Target, the single-stranded DNA-binding protein from Sphingobacterium: MQHLTARVTQDARVKTFENGRSVVNFKVVKNRYYKNKEGKRIEQAEFFQCSYWRTAKIAPYITKGQVVELLGEPSADCYIGIDGKPVPVMRLKVNEIIFHSAQKKAEEKSTDNTNKNTAESSDDLPF

Starting design, a 67-residue minibinder: SEMEEMMEEEYERRWARFYFKLEQAAARRGQTDPFSSDGMSPEAQARYREFDREFDRFYLEMMRRFS

The predicted pose of the binder on its target:
């Protein structure tokens, strides 16, 4: 079971099967930081292909730019990209999704009324 | 159920592979989201419909045989 906080990179899509079940597909990115030997901050992005099977009712709330907290089962595959290089693809079967409380976007409404509710910290929330 | 979990896992694997291929094609056109524009190529649209149709048939067949 993996727990992570990440930013949604695109609006969720819903697939409804003939028997009435639905899956909500969306992709998220988690940025990580480390310092190189020169002391410079290096940013790395990890992408997760997420699937949520419990209900489609949450799909309209999973929109590009949202910061979400996810609890789910991770898996990894590797595909060959168009440049011939292997590309790891992380998947996450999401059990629970929670809007991150630090994003209190609904109650705060952004401090400066911009599209960016949290400055440089939205993808690197206090761990 | 065990069968439902296996079917979910197979869908997730197939969707991730399919989506990866669409992303690769979109990146060649300077796009990051193959679905966010109204301009998904006719080829990508056809591949999406084929993916969707193929998995629906597979899913129904498995549900009929094992549930």
């Amino acid at each position: 079971m993996q727990h992570l906080t990440a930013r949604v990179t695109q609006d969720a899509r819903v697939k409804t099967f003939e028997n009435g079940r639905s899956v909500v597909n969306f992709k998220v990115v988690k940025n990580r930081y480390y310092k190189n030997k020169e002391g410079k901050r290096i940013e790395q992005a990890e992408f997760f292909q997420c699937s949520y099977w419990r209900t489609a009712k949450i799909a309209p709330y999973i929109t590009k730019g949202q910061v979400v907290e996810l609890l789910g089962e991770p898996s990894a595959d590797c595909y060959i990209g168009i440049d011939g290089k292997p590309v790891p693809v992380m998947r996450l079967k999401v059990n629970e999704i929670i809007f991150h409380s630090a994003q209190k976007k609904a109650e705060e409404k952004s401090t400066d009324n911009t599209n960016k509710n949290t400055a440089e910290s939205s993808d690197d929330l206090p761990f | 159920s065990e069968m439902e979990e296996m079917m979910e896992e197979e869908y997730e694997r197939r969707w991730a592979r399919f989506y990866f291929k669409l992303e690769q094609a979109a990146a060649r056109r300077g796009q990051t989201d193959p679905f966010s524009s109204d301009g998904m190529s006719p080829e990508a649209q056809a591949r999406y419909r084929e993916f969707d149709r193929e998995f629906d048939r597979f899913y129904l067949e498995m549900m009929r045989r094992f549930s």

The site lay mostly on the target's strands, mixing basic residues (K15, R21, K27, R91, K93) with aromatic ones (F17, Y79 and W53, the last in a loop). The binder's first helix supplied most contacts, while its second ran past target K15 to N19. All structures and binding effects here were computed, not measured. Every edit was on the binder, and each mutant was built on and compared with the best design so far, the reference.

## Mutant 1

If I had to sum up the prediction for E12->W, R17->A and L60->R, it'd be far worse. In helix 1, E12 had formed salt bridges with target R91 and K93 and hydrogen-bonded to target W53. Tryptophan offered only packing, and the pose shifted. A17 still touched target Y79 and R60 gained a salt bridge to target E18, so I'd suspect the lost glutamate.

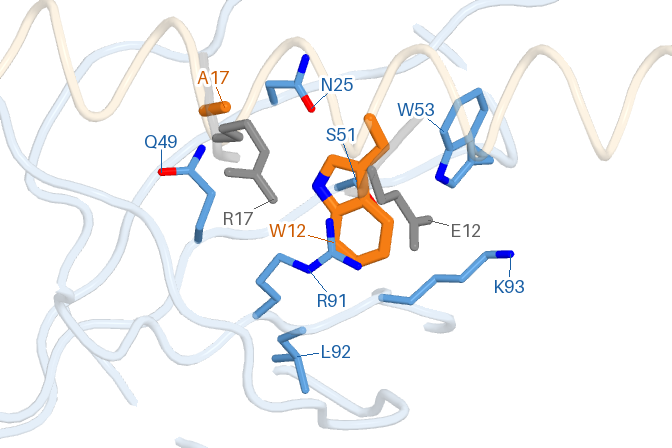
E12->W and R17->A near target W53, R91 and K93, with old side chains gray, new ones orange and target residues blue. Dashes in these pictures mark polar contacts in a single prediction; only those that persist from model to model count as bonds in the text.

## Mutant 2

The Y11->D, R13->K and Y48->F substitutions sharply reduced predicted affinity. The mutant could not be placed reliably, leaving only the old contacts to read. Binder R13 and Y48 had been peripheral, but Y11 had nestled among target K15, F17, V23 and W53 and hydrogen-bonded to target N25. A small, charged aspartate probably suited that largely nonpolar patch poorly.

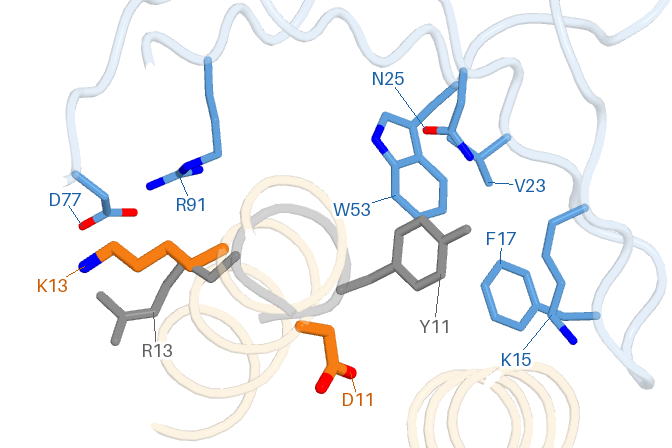
Y11->D and R13->K overlaid on the earlier pose, with target F17, V23, W53 and R91.

## Mutant 3

For Y11->V with Y48->D, the computed verdict was affinity-reducing. Valine kept contact with target F17 and W53 but lost target K15, V23 and N25. In helix 2, D48 gained a salt bridge to target R13. The net loss suggested that position 11 needed tyrosine's reach or hydroxyl as well as hydrophobicity.

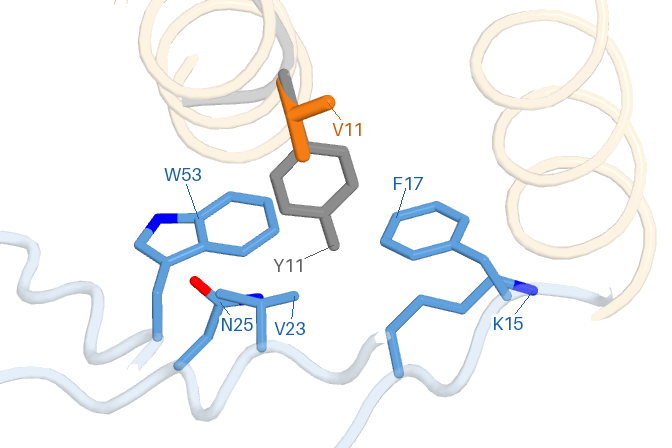
Y11->V beside target K15, F17, V23, N25 and W53.

## Mutant 4

With M3->F, E4->D and Y59->F in place, the binder was predicted to outperform the reference. Position 3 had no lasting target contact either way. Near the start of helix 1, D4 formed a salt bridge with target R21, which E4 had only grazed. In helix 2, F59 gave up a hydrogen bond to target N19 but still packed against target F17 and N19. No single edit could take the credit, and all three were carried forward.

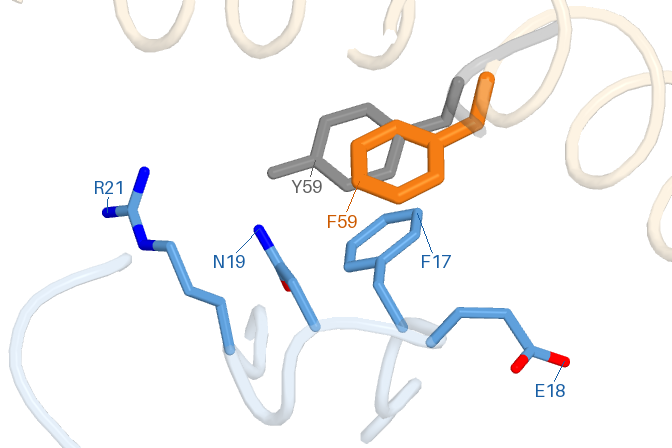
Y59->F with target F17, E18, N19 and R21.

## Mutant 5

The modelled interaction of the E23->H, F59->Y mutant lost a lot of strength against the reference. Histidine, mostly uncharged, gave up the salt bridge from helix 1 to target K27, and binder E12 lost its bridge to target K93. Y59 recovered the hydrogen bond to target N19. The lost charge pairs were plausible causes, though the reversal at 59 could have contributed.

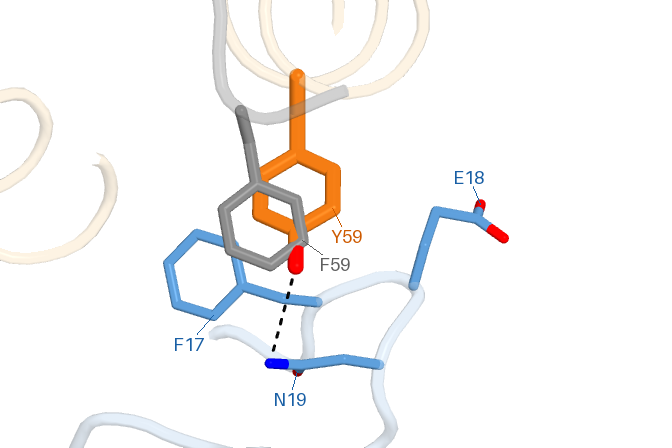
F59->Y beside target F17, E18 and N19.

## Mutant 6

In a word, A16->R with F20->Y was predicted to be worse, and by a wide margin. R16 reached target D77 and Y79 but put a positive charge beside target R91, against which alanine had simply packed. Y20 lost phenylalanine's contacts with target I80 and G81. Salt bridges from binder E9 and E12 also broke, so the arginine may have disturbed the neighboring charge network.

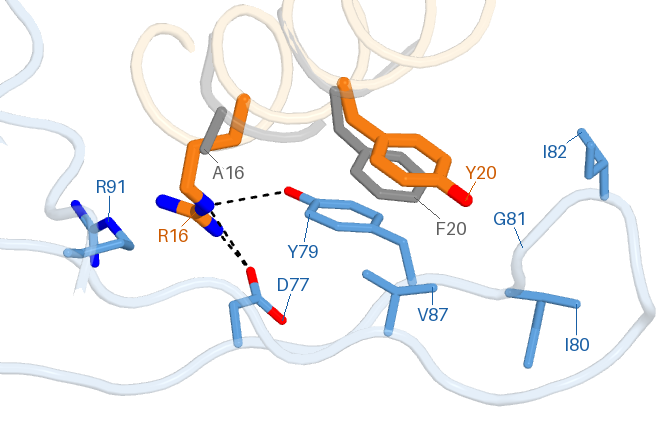
A16->R and F20->Y among target D77, Y79, V87 and R91.

## Mutant 7

The E8->D and F59->R pair cut predicted affinity heavily, and no trustworthy binding mode emerged. E8 had bridged target R21 and K93 while lying against target W53, a span the shorter aspartate might not manage. Arginine at 59 replaced the ring that had rested on target F17. Either could have been responsible.

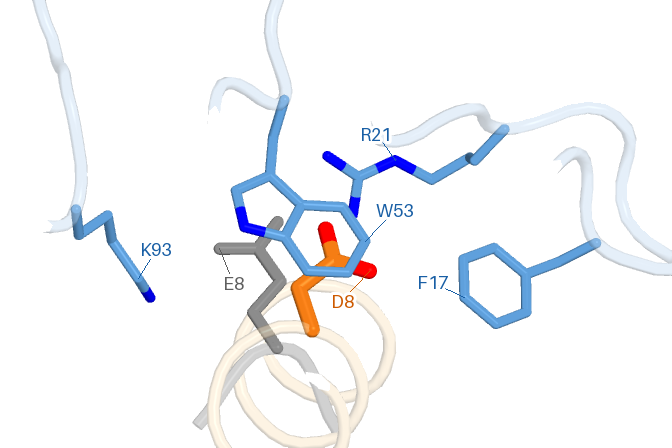
E8->D superimposed on the earlier pose, with target R21, W53 and K93.

## Mutant 8

The prediction for D4->E, R13->I and F55->D read affinity-reducing. E4 lost the salt bridge to target R21, and D55 in helix 2 gave up phenylalanine's packing against target F17. I13 packed against target R91, but binder E9 lost its bridge to that residue. The damage could have been spread across all three edits.

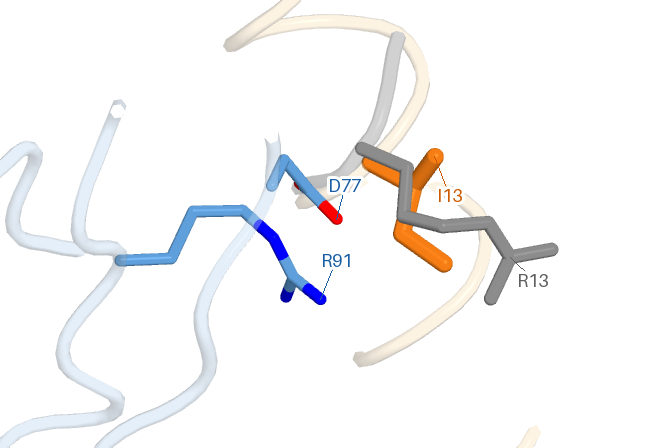
R13->I near target D77 and R91.

## Mutant 9

Carrying E9->N and Y19->K, the binder roughly matched the reference in the prediction. N9 traded a salt bridge with target R91 for a hydrogen bond to target K93. K19 kept a hydrogen bond to target Q10 and added one to target Q49. Both helix 1 positions seemed to accept other polar side chains, but the reference stayed.

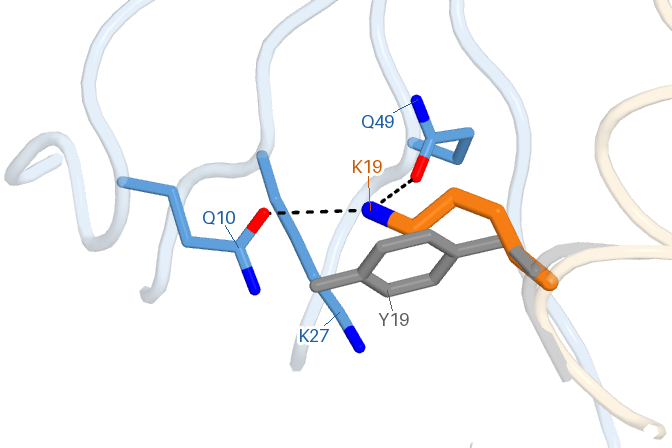
Y19->K near target Q10, K27 and Q49.

## Mutant 10

The D4->T, F35->M, Y48->Q mutant kept about the reference's computed strength and was not adopted. T4 dropped the salt bridge to target R21. In the binder's loop, M35 only brushed target R13, where phenylalanine had packed, and position 48 remained marginal. Apparently the D4 bridge was dispensable, which made it a less convincing explanation for mutant 4.

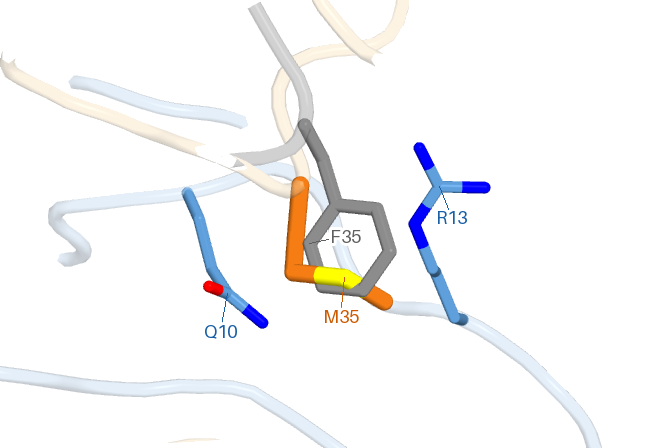
F35->M near target Q10 and R13.

## Mutant 11

I'd sum up the forecast for E8->R, E9->D and A16->E as much worse. R8 still lay against target W53 but lost the bridges to target R21 and K93, as charge reversal would suggest. D9 switched from target R91 to K93. E16 paired with target R91 but sat near the acidic target D77, and binder E12 lost its own R91 bridge. The new pairs seemed poor replacements for the old.

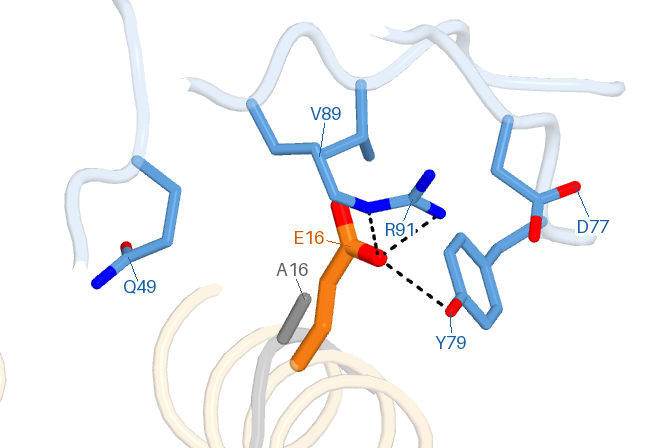
A16->E among target D77, Y79, V89 and R91.

## Mutant 12

Together, D4->W, E8->D and E23->F greatly lowered expected affinity, and the model could not settle on a complex. All three helix 1 residues had made salt bridges, variously to target R21, K93 and K27. Since position 4 had tolerated threonine, I'd look first at 8 and 23, though tryptophan's bulk could also have mattered.

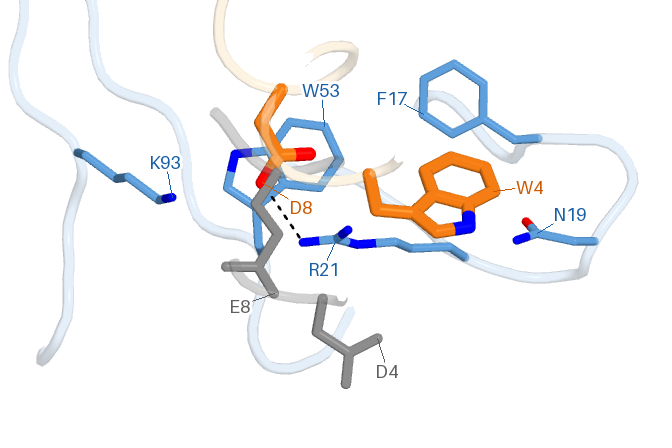
E8->D and D4->W near target R21, W53 and K93.

## Mutant 13

E12->K, F20->A and E23->H came out as strongly affinity-reducing in the prediction. The binder's placement was too uncertain to read contacts from. Lysine put a positive charge where E12 had paired with target R91 and K93, making repulsion a likely cause. The other edits removed the ring near target Y79 and V87 and the acid facing target K27.

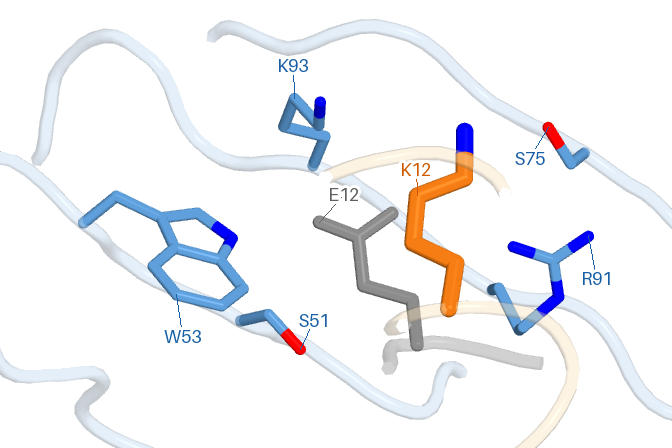
E12->K laid over the earlier pose, with target S51, W53, R91 and K93.

## Mutant 14

With Q24->M and F35->Y, the binder was predicted to perform about as well as the reference, which stayed. Late in helix 1, M24 lost a hydrogen bond to the backbone of target I82 but packed against target G81 and I82. Y35 left target R13, which binder W15 and Y48 now contacted. New packing may have offset the losses.

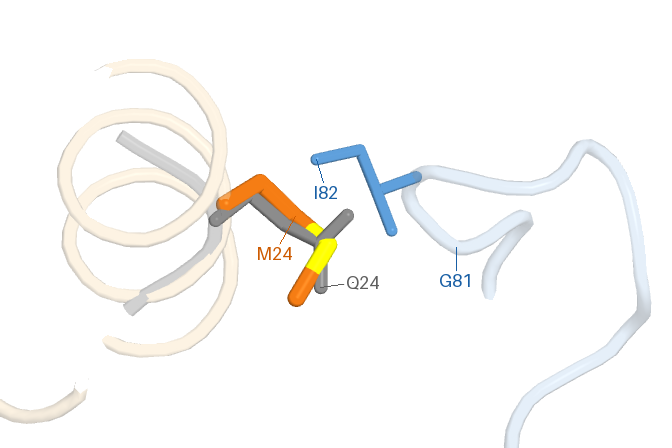
Q24->M beside target G81 and I82.

## Mutant 15

The Y11->E, Y48->Q mutant lost much of the reference's predicted strength and had no dependable docked structure. Q48 had been tolerated in mutant 10, which pointed to position 11. Like aspartate, glutamate probably could not replace a ring against target F17, V23 and W53, however basic the wider site was.

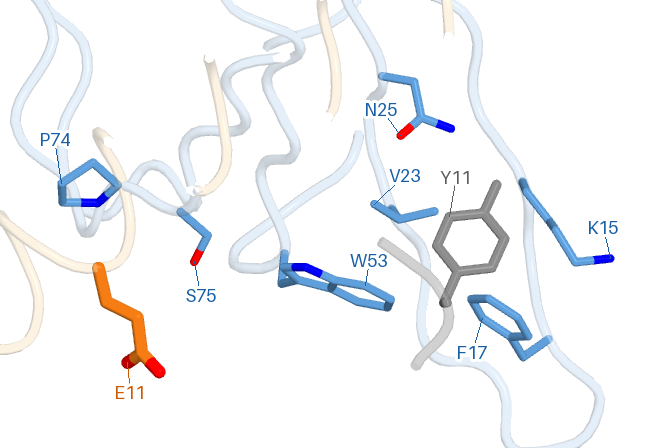
Y11->E mapped onto the earlier pose, with target F17, V23, N25 and W53.

## Mutant 16

My one-word summary of the prediction for F20->V with F55->M would be better. F20 had touched target Y79, I80, G81 and V87, whereas valine kept only V87, and M55 merely skimmed target K15 and F17. Meanwhile, binder A16, K21 and E23 gained packing against target Y79, I82 and K27, respectively. Perhaps a smaller side chain let helix 1 settle closer, but the contacts did not clearly explain the gain or separate the edits. Both were carried forward.

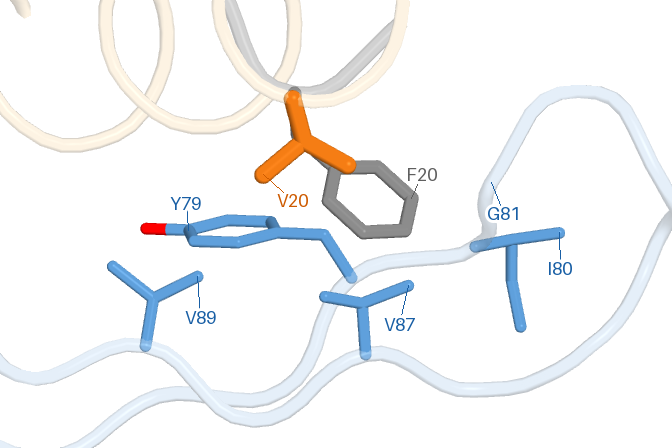
F20->V near target Y79, I80, G81 and V87.

## Mutant 17

The E8->Y, Y19->S and L60->A substitutions reduced predicted affinity. Y8 packed against target R21 and W53 and hydrogen-bonded to R21, but both salt bridges of E8 were gone. S19 lost the hydrogen bond to target Q10, and A60 in helix 2 hardly reached target E18, which leucine had touched. Lost charge pairing and shorter side chains could both have contributed.

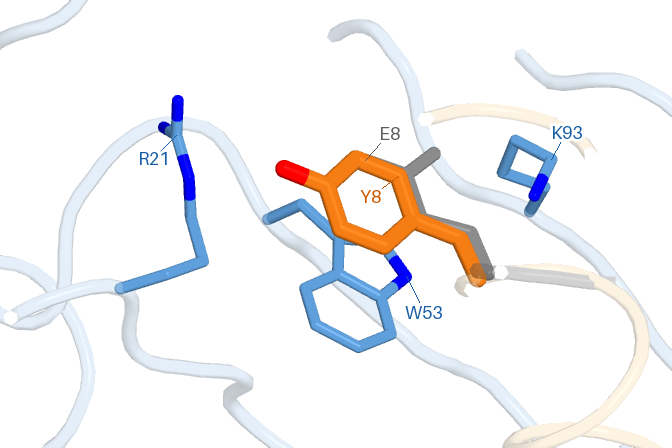
E8->Y beside target R21, W53 and K93.

## What the target wanted

The best design was mutant 16, carrying M3->F, E4->D, F20->V, F55->M and Y59->F. It was predicted to bind far better than the start, with a confidently modelled interface.

Final sequence: SEFDEMMEEEYERRWARFYVKLEQAAARRGQTDPFSSDGMSPEAQARYREFDREMDRFFLEMMRRFS

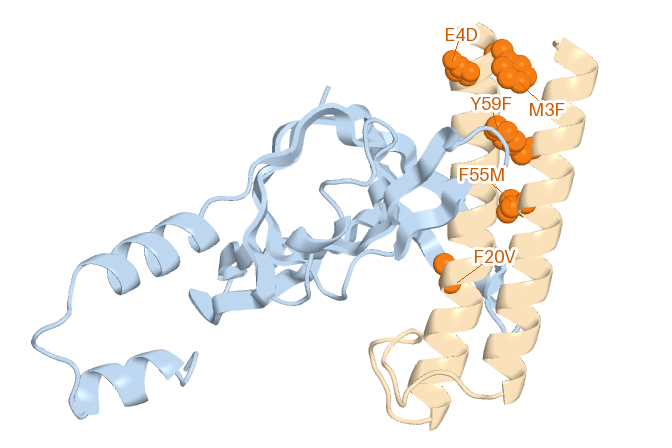
The final complex, with the target pale blue, the binder pale orange and side chains changed from the start as orange spheres.

The predictions favored a first helix with glutamates at 8, 12 and 23, facing target R21 and K93, R91 and K93, and K27, respectively. They also favored tyrosine at 11, lying on target F17, V23 and W53. Every mutant that changed one of these fared worse, although always alongside other edits.

Further along, the preferred combination was a small alanine at 16, beside target Y79 and R91, and valine at 20, against target V87. In helix 2 it was hydrophobic residues at 55 and 59, near target F17. Binder W15 against target N25 and Q49, and binder D52 and D56 paired with target K15, were never varied, so their importance went untested. Positions 4, 9, 19, 24, 35 and 48 each tolerated at least one replacement.

On these predictions, I'd avoid acidic or small residues at 11, either charge at 16, and removing, reversing or shortening the key glutamates. Extra contacts alone were a poor guide, since several mutants gained a salt bridge and still lost predicted affinity.